# An antibody Fv against an archaeal clan AA aspartic protease

The target was a clan AA aspartic protease from Archaea, possibly one domain of a larger protein. The binder was an antibody Fv, with a heavy chain (HC) and a light chain (LC).

Target sequence: MKGFFRLGSPIIELKIEGRKVEALLDTGFNGHILLPNSIIQELGLDQIGISDYVTASGDNSFTKVYAGKILFLEEEIEVPILSTDADFALAGMELFDSCKIMIERKKEIVEVVKSR

Starting design: VH: DVQLQESGPSLVKPSQTLSLTCSVTGDSIRSSLNSWIRKFPGNRLEYMGFVLGYGYTQYNPSLKSRISITRDTSKNQYYLDLNSVTTEDTATYYCANGAGRYWGQGTLVTVSA VL: DIVLTQSPATLSVTPGNSVSLSCRASQSVENVLHWYQQKSHESPRLLIKYASTLLSGIPSRFSGSGSGTDFTLSINSVETEDFGMYFCQQNNGQAITFGGGTKLEIK

This is the structural model for those sequences.
């Protein structure tokens, strides 16, 4: 999987329930996917629970957890998706658990491949 | 035409590990929420937990210290391990997916000396 | 954990009459409440999701209502095939929980 840079940040494209979503590759996010509420509602994703998670700001809060099918590294997988009021999505380290990530800032290279 | 089938022992001794298999046909567990639910004598249901296709799990807090839900996507199977069972773990165990749309027929597991 | 209290525990009804089954949550579950039917010797069957959305293939005599803490499953003109157990389930807590069930039986 190849990404790109936007405004100095690494971006990857995900396909979530058939919808293309650009997500910030965020090594500081310990979840799988964080999606804008508007996209969650557009896709009609099913709520599977509530998570007590720490955001990038370090605040403890509860957020709704949804299930969504994504196409990731040529595989369709169902993953937990957290909601946000922000208008951009995050891809976090849980999504990349079995992956190698290569980022070259100056060359604007973002690559994600399966480990082994 | 999604089908789920529970398999495993019907009798387990106290202090042992209860181990069950759910075999799924007609859909991939990789793209599903794969759960275990049990029904006690007296018709009480308990949601035990789930595993998503590539390994994310969530467990009932009351079971968290002794439950494990795992999967093998190459066999299209997922598993329940419940450690240190007592007679209070006697129940009919169901596997389910599709957000509760598809269920196995259930398997009775008796915990008795 | 969010406790779901179902009432009555047993409801006896003559076929053709209508009934309402109650599910009360110990704290708000918003609309994230689902209803299941389980007939004798069968697996549970999902009837209604998100308080009021009837699943495809479920008879239109079933309906659901409520939000927050108080929910109702209604069966208009009960048929003989409707007898069995009914459970509510919520997904708006840190643990997924079921209600204790209501037994619908022939009067």
């Amino acid at each position: 999987m190849k990404g790109f840079f936007r405004l100095g940040s690494p971006i990857i494209e995900l396909k979530i329930e058939g919808r293309k979503v650009e997500a910030l590759l965020d090594t500081g996010f310990n979840g799988h996917i964080l999606l804008p509420n508007s996209i969650i509602q557009e896709l009609g994703l099913d709520q599977i629970g509530i998570s007590d998670y720490v955001t990038a700001s370090g605040d403890n809060s509860f957020t709704k957890v949804y299930a969504g099918k994504i196409l990731f590294l040529e595989e369709e997988i169902e993953v937990p998706i957290l909601s946000t009021d922000a208008d951009f999505a995050l891809a976090g380290m849980e999504l990349f658990d079995s992956c190698k990530i290569m980022i070259e800032r100056k060359k604007e290279i973002v690559e994600v491949v399966k480990s082994r | 035409d999604v089908q789920l089938q529970e398999s495993g022992p019907s009798l387990v001794k106290p202090s042992q590990t209860l181990s069950l298999t759910c075999s799924v046909t007609g859909d991939s567990i990789r793209s599903s929420l794969n759960s275990w639910i049990r029904k006690f004598p007296g018709n009480r249901l308990e949601y035990m937990g789930f595993v998503l296709g590539y390994g994310y799990t969530q467990y009932n807090p009351s079971l968290k210290s002794r439950i494990s839900i795992t999967r093998d996507t190459s066999k299209n199977q997922y598993y329940l391990d419940l450690n240190s069972v007592t007679t209070e773990d006697t129940a009919t165990y169901y596997c389910a997916n599709g957000a509760g749309r598809y269920w196995g027929q259930g398997t009775l597991v008796t915990v008795s000396a | 954990d969010i406790v779901l209290t179902q009432s009555p525990a047993t409801l006896s009804v003559t076929p053709g009459n209508s009934v309402s089954l109650s599910c009360r949550a110990s704290q708000s579950v918003e609309n994230v409440l689902h209803w299941y039917q389980q007939k004798s010797h069968e697996s549970p069957r999902l009837l209604i999701k998100y308080a009021s959305t009837l699943l495809s293939g479920i008879p239109s005599r079933f309906s659901g209502s409520g939000s927050g803490t108080d929910f109702t499953l209604s069966i208009n003109s009960v048929e003989t095939e409707d007898f069995g157990m009914y459970f509510c389930q919520q997904n708006n807590g840190q643990a997924i929980t079921f209600g204790g069930g209501t037994k619908l039986e022939i009067k």

The site comprised strand residues Ile48 to Ile50, Lys64, Val65, Ala67, Lys69 and Glu75 to Pro80, with loop residues His32 and Leu45 to Gln47. Numbering runs sequentially along each chain, not by an antibody scheme, and residues without an HC or LC label belong to the target.

All structures and changes in binding described here were computed, not measured. Each mutant was made from, and compared with, the best design up to that point, called the template.

## CDR-L1, CDR-L3 and CDR-H1

Once LC Val32Arg and LC Asn92Lys were introduced, binding was expected to decrease sharply. In the template, the valine in CDR-L1 rested against Gln47 and the asparagine in CDR-L3 hydrogen-bonded to it. The mutant could not be placed reliably on the target, perhaps because long cationic side chains fitted poorly so near Lys64.

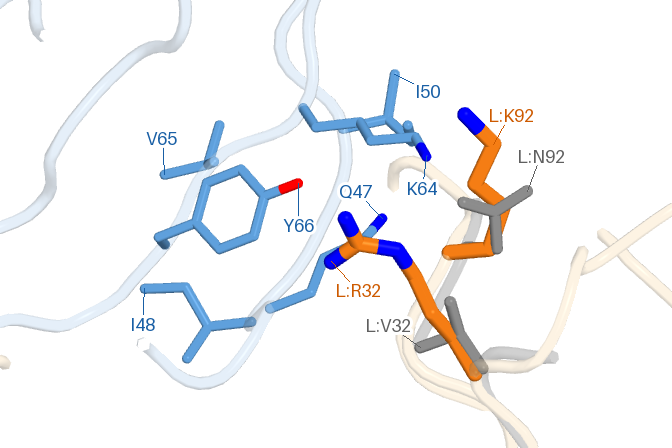
LC Val32Arg and LC Asn92Lys, overlaid on the template's pose near Gln47 and Lys64, with old side chains gray, new ones orange and target residues blue. Throughout, dashed lines are the polar contacts of just the one model drawn; the text counts only contacts that most of the models share.

With HC Arg30Ile and LC Gly93Val, the Fv was a far looser binder in the model, and its position was uncertain. The arginine had formed a salt bridge with Glu75, lain against Ile77 and made a backbone hydrogen bond with Glu78. The glycine had paired with the backbone of Ile50. Glycine can adopt conformations that valine resists, a possible cause, although the changes were not separated.

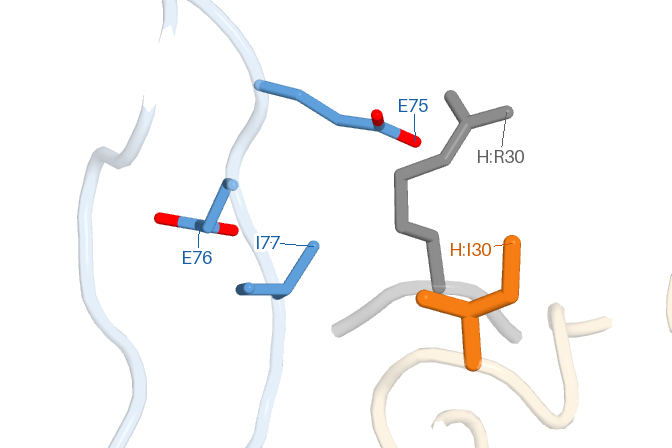
HC Arg30Ile beside Glu75, Glu76 and Ile77.

## The heavy-chain loops and the target's strands

HC Tyr56Val with HC Ala99Asn improved predicted binding. In CDR-H2, valine kept the tyrosine's contact with Pro80 but no longer reached His32. In CDR-H3, asparagine only grazed Asp46, as alanine had. These contacts did not explain the gain. Both changes entered the template.

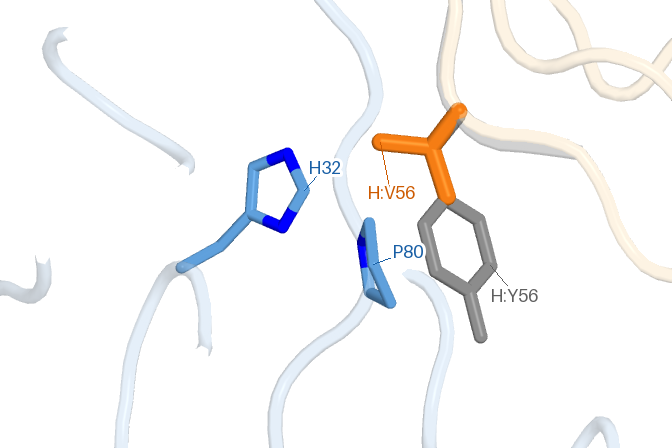
HC Tyr56Val with His32 and Pro80.

The HC Arg30Leu and LC Asn91Ser changes seemed, in the model, to help greatly. Leucine gave up the Glu75 salt bridge but stayed against Ile77, and its backbone bonded to Glu78. Serine retained the asparagine's backbone pairing with Gly49, adding a backbone hydrogen bond to Gln47 and contact with Ile48. HC Tyr54 also gained a backbone bond with Glu78. Closer pairing with both strands may have outweighed the lost charge pair, and both changes were carried forward.

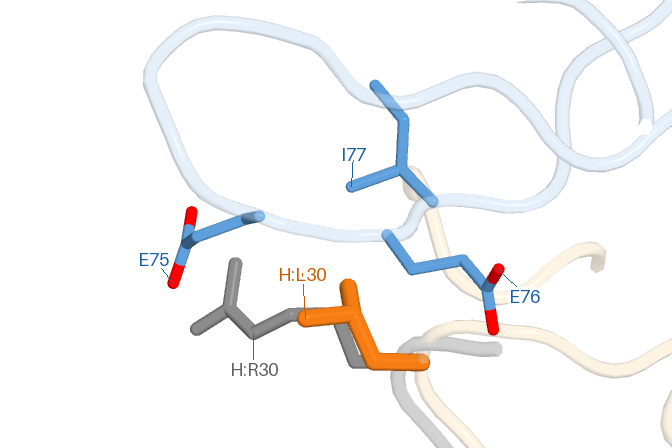
HC Arg30Leu alongside Glu75, Glu76 and Ile77.

According to the prediction, HC Leu30Ser, HC Leu33Val and HC Leu52Trp made the Fv much worse at holding the target. Serine lost the leucine's packing on Ile77 and backbone bond with Glu78. Valine left Ile48 for Glu78, while tryptophan added Ile48 and Ala67 to the existing contacts with Glu78 to Pro80. HC Asp27 gained a salt bridge with Lys69, but HC Ser31, HC Tyr54 and HC Val56 all lost interactions, suggesting that the loops had been displaced.

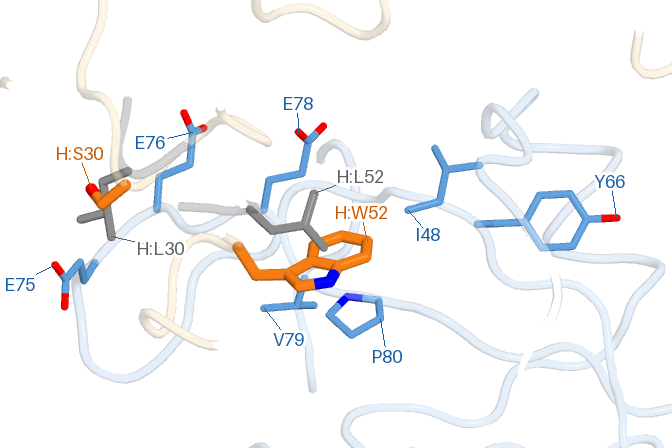
HC Leu52Trp and HC Leu30Ser with Ile48, Glu75, Glu76 and Glu78 to Pro80.

The mutant carrying HC Leu33Met and LC Gly93Pro was computed to bind far more weakly. No dependable pose emerged to show what became of the leucine's contact with Ile48. Proline restricts the backbone and lacks an amide hydrogen, so it may have disrupted the pairing that glycine made with Ile50.

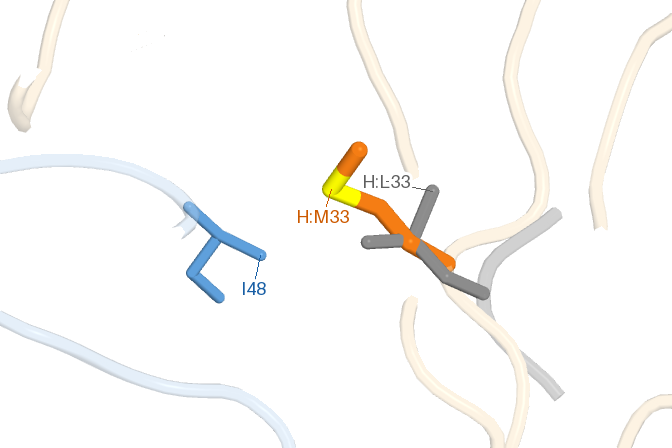
HC Leu33Met near Ile48, overlaid on the template's pose.

With HC Leu30Met and HC Leu33Pro in place, binding was expected to fall steeply. Methionine reproduced the leucine's contacts with Ile77 and Glu78, whereas proline touched Ala67 instead of Ile48. HC Ser32 gained a backbone bond to Glu78, but HC Ser31 left Lys69 and Glu76, and HC Leu52 left Glu78. Distortion of CDR-H1 by proline was a plausible cause.

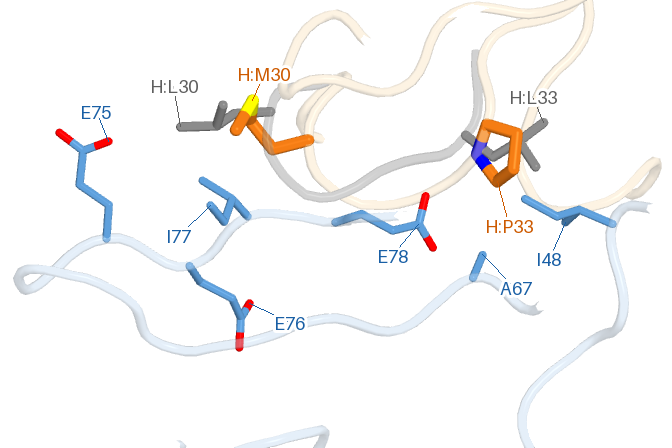
HC Leu30Met and HC Leu33Pro with Ile48, Ala67, Ile77 and Glu78.

## CDR-H2 and its neighbors

HC Tyr54Ser, evaluated alone, gave a tighter predicted binder than the template. Tyrosine had lain against His32, Ile77, Val79 and Leu95 and hydrogen-bonded to the Leu95 backbone. Serine kept only the Val79 contact and the backbone pairing with Glu78, but added a side-chain hydrogen bond to the Glu78 backbone. A short hydroxyl side chain apparently suited this strand edge better than a broad ring, and it was retained.

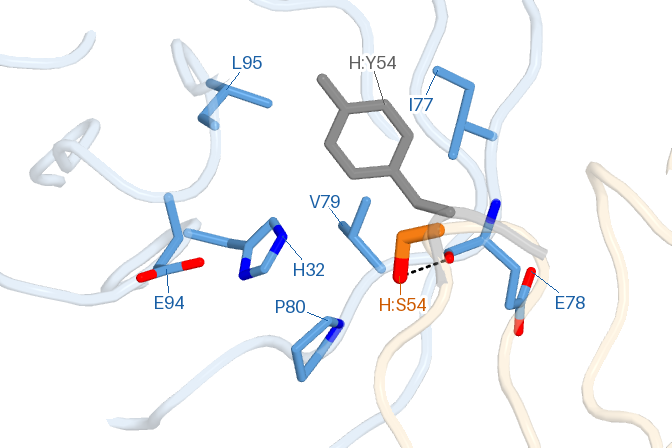
HC Tyr54Ser among His32, Ile77, Glu78, Val79 and Leu95.

HC Val56Trp, HC Gln58Arg and LC Gln94Tyr together strengthened modelled binding. Tryptophan lay against Pro80, as valine had. Glutamine at HC 58 had scarcely reached Ile48, whereas the longer arginine hydrogen-bonded to the Ile50 backbone. LC 94 remained peripheral, and HC Leu52 gained contact with Ile48. The new bond and ring packing against proline may both have contributed. All three changes joined the template.

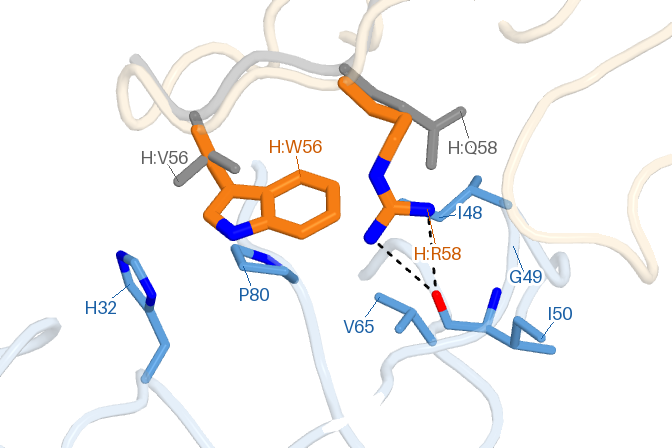
HC Val56Trp and HC Gln58Arg with His32, Ile48, Ile50 and Pro80.

The combination of HC Ser31Asp, HC Ser54Gly and HC Arg58Asp appeared to hurt in the prediction. Aspartate at HC 31 still touched Lys69 and Glu76 but brought negative charge close to the latter. Glycine lost the serine's side-chain bond and Val79 contact, and aspartate at HC 58 lost the bond to Ile50. HC Leu52 also left Ile48, and LC Ser91 lost its pairing with Gly49. New LC Tyr94 contacts with Ile50 and Asp52 evidently did not compensate.

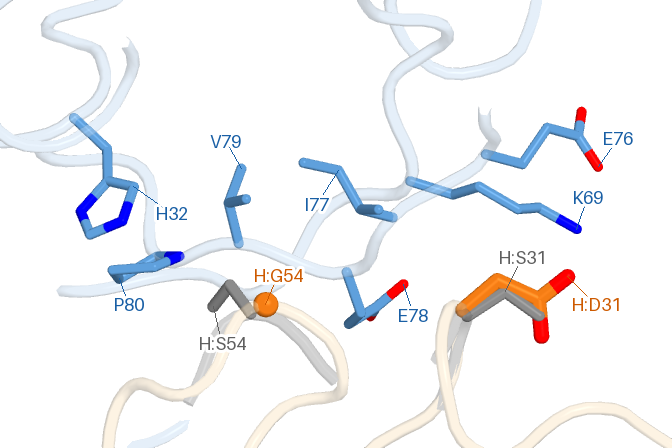
HC Ser31Asp and HC Ser54Gly with Lys69, Glu76, Glu78 and Val79.

By the model's estimate, HC Ser31Lys, HC Ser54Met and LC Gly93Ile left the Fv much less able to hold the target, and without a trustworthy pose. Bulky side chains replaced small ones beside Lys69 and Glu76, Glu78 and Val79, and Ile50, respectively. This was the third replacement of LC Gly93 to accompany such a result, which cast suspicion on that position without isolating it.

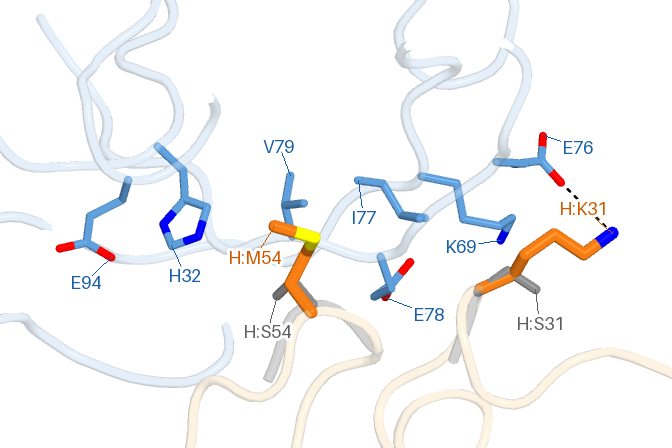
HC Ser54Met and HC Ser31Lys near Lys69, Glu76, Glu78 and Val79.

## Around Asp46 and Ile48

The HC Asn99Val mutant was predicted to bind about as strongly as the template. Asparagine, which by this stage hydrogen-bonded to Asp46, gave way to a valine that simply rested against it. The bond seemed to be worth no more than the packing, perhaps because water competes for an exposed carboxylate. Asparagine stayed.

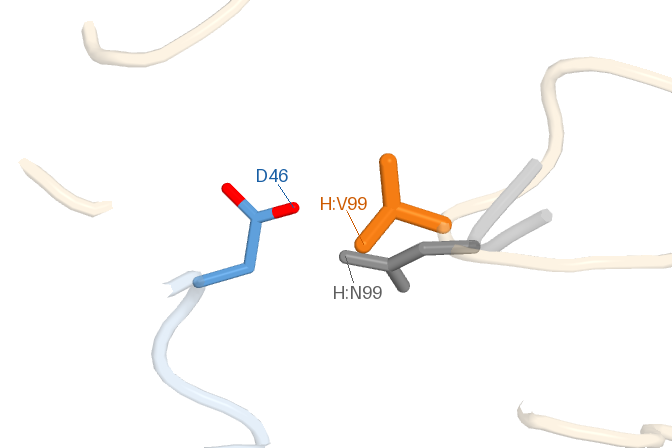
HC Asn99Val beside Asp46.

Once HC Leu52Ile, HC Ser54Ile and LC Ile96Val were combined, binding was expected to decrease. Isoleucine at HC 52 kept Glu78 to Pro80 but lost Ile48. At HC 54, it traded the hydroxyl's hydrogen bond for contact with His32 and Ile77. LC 96 remained at the fringe of Ile48. Although HC Trp56 gained His32 and HC Asn99 packed against Asp46, the added surface apparently did not repay the losses.

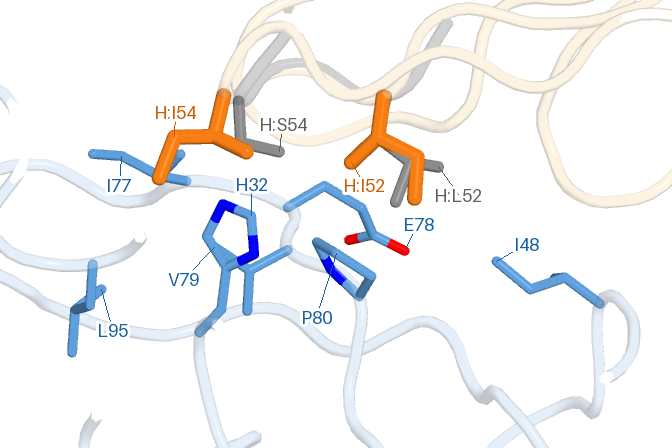
HC Ser54Ile and HC Leu52Ile with His32, Ile48 and Ile77 to Pro80.

HC Ser31Ala, LC Tyr50Leu and LC Tyr94Trp yielded roughly as tight a predicted binder as the template. Alanine preserved the contacts with Lys69 and Glu76, and tryptophan settled more closely against Ile50. In CDR-L2, leucine lost the tyrosine's packing on Asp46 and its hydrogen bonds to Asp46 and the Gln47 backbone. A new salt bridge from LC Lys49 to Asp46 may have offset this. The template was unchanged.

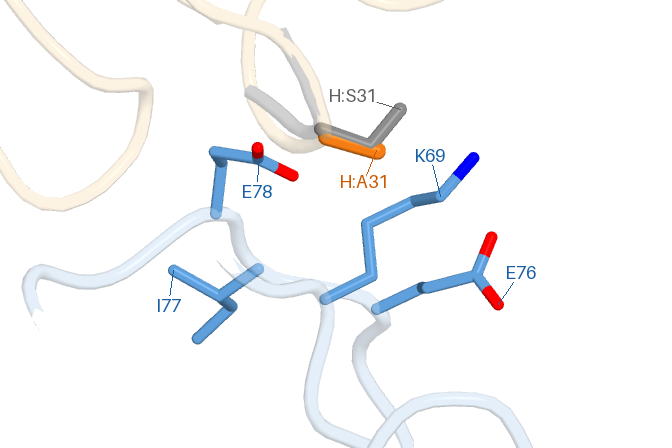
HC Ser31Ala with Lys69 and Glu76 to Glu78.

LC Tyr50His had essentially no effect on computed binding and was not adopted. Histidine stayed against Asp46 without the tyrosine's hydrogen bonds. LC Lys49 again paired with Asp46, and LC Tyr94 packed against Ile50. The Asp46 loop thus seemed to accept alternative partners.

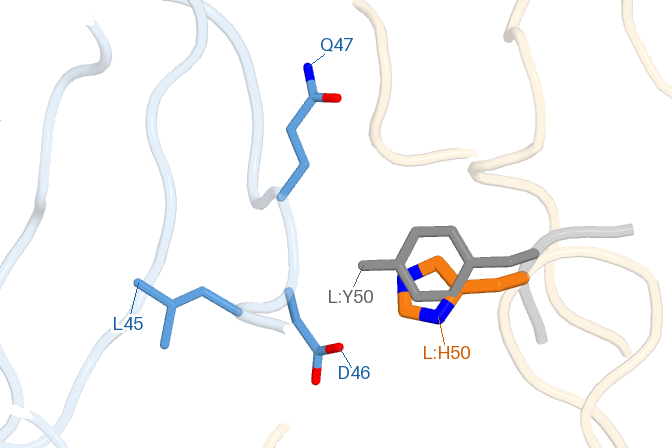
LC Tyr50His next to Leu45, Asp46 and Gln47.

## The faces around Lys69 and Lys64

The HC Ser31Asp and HC Gly53Phe changes looked harmful in the model. Aspartate exchanged the serine's packing on Lys69 and Glu76 for a salt bridge with Lys69, and phenylalanine pressed against Ile77 and Glu78, which glycine had only brushed. HC Ser32 gained bonds to Glu78 and HC Leu30 reached Glu76, but that leucine lost its backbone pairing with Glu78, and HC Leu52 left Ile48. The ring may have pushed the loops out of register.

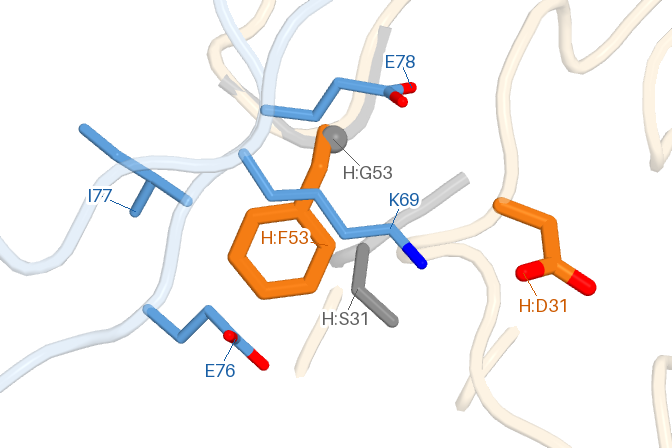
HC Ser31Asp and HC Gly53Phe with Lys69 and Glu76 to Glu78, the template overlaid on the mutant's pose.

According to the prediction, HC Phe50Ser and LC Asn92Arg made the Fv far worse at holding the target. Serine lost the phenylalanine's contact with Ile48, and HC Leu33 and HC Leu52 lost theirs too. HC Trp56 met Ile48 instead, and HC Asn99 packed against Asp46. Arginine gave up the hydrogen bond to Gln47 and placed positive charge near Lys64. Both lost packing and repulsion may have contributed.

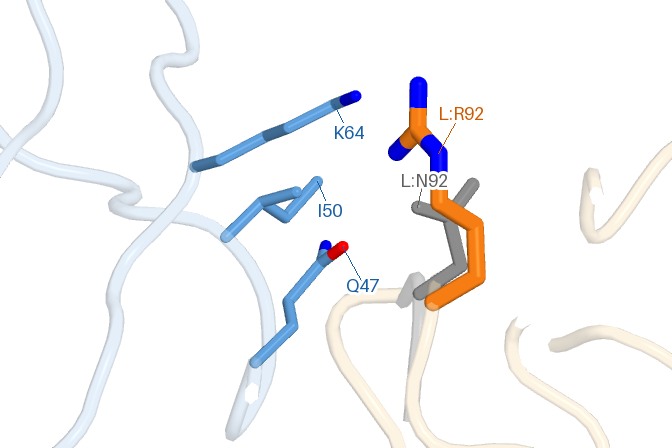
LC Asn92Arg with Gln47, Ile50 and Lys64.

## The interface as a whole

The best design was the template established by the ninth mutant. It differed from the start by HC Arg30Leu, HC Tyr54Ser, HC Tyr56Trp, HC Gln58Arg, HC Ala99Asn, LC Asn91Ser and LC Gln94Tyr. Its interface was modelled with confidence, and its predicted binding was far stronger than that of the starting Fv.

Final design: VH: DVQLQESGPSLVKPSQTLSLTCSVTGDSILSSLNSWIRKFPGNRLEYMGFVLGSGWTRYNPSLKSRISITRDTSKNQYYLDLNSVTTEDTATYYCANGNGRYWGQGTLVTVSA VL: DIVLTQSPATLSVTPGNSVSLSCRASQSVENVLHWYQQKSHESPRLLIKYASTLLSGIPSRFSGSGSGTDFTLSINSVETEDFGMYFCQQSNGYAITFGGGTKLEIK

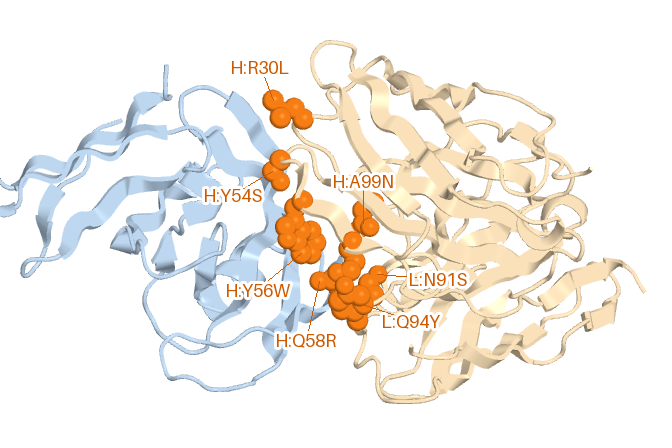
The whole final complex, with the target pale blue, the binder pale orange and side chains that differ from the start as orange spheres.

The predictions favored a binder that paired with the target's backbone on either side of a nonpolar patch. Along Glu78, they favored leucine at HC 30, against Ile77, and a small hydroxyl side chain at HC 54, the only gain traced to a single change. Along Gln47 to Ile50, they favored serine at LC 91, glycine at LC 93 and a long hydrogen-bond donor, arginine, at HC 58. In between, HC Leu33, HC Phe50 and HC Leu52 enclosed Ile48, while HC Leu52 and HC Trp56 covered Pro80. LC Asn92 bonded to Gln47, and LC Glu30 complemented Lys64. HC 99 and LC 50, facing Asp46, tolerated some variation.

The features to avoid were all inferred from combined changes: replacing LC Gly93, placing positive charge at LC 92, thinning the packing around Ile48, adding bulk at HC 53, and putting aspartate at HC 31 or proline at HC 33. Overall, the predictions favored preserved backbone hydrogen bonds and a well-covered Ile48 over added bulk or new salt bridges.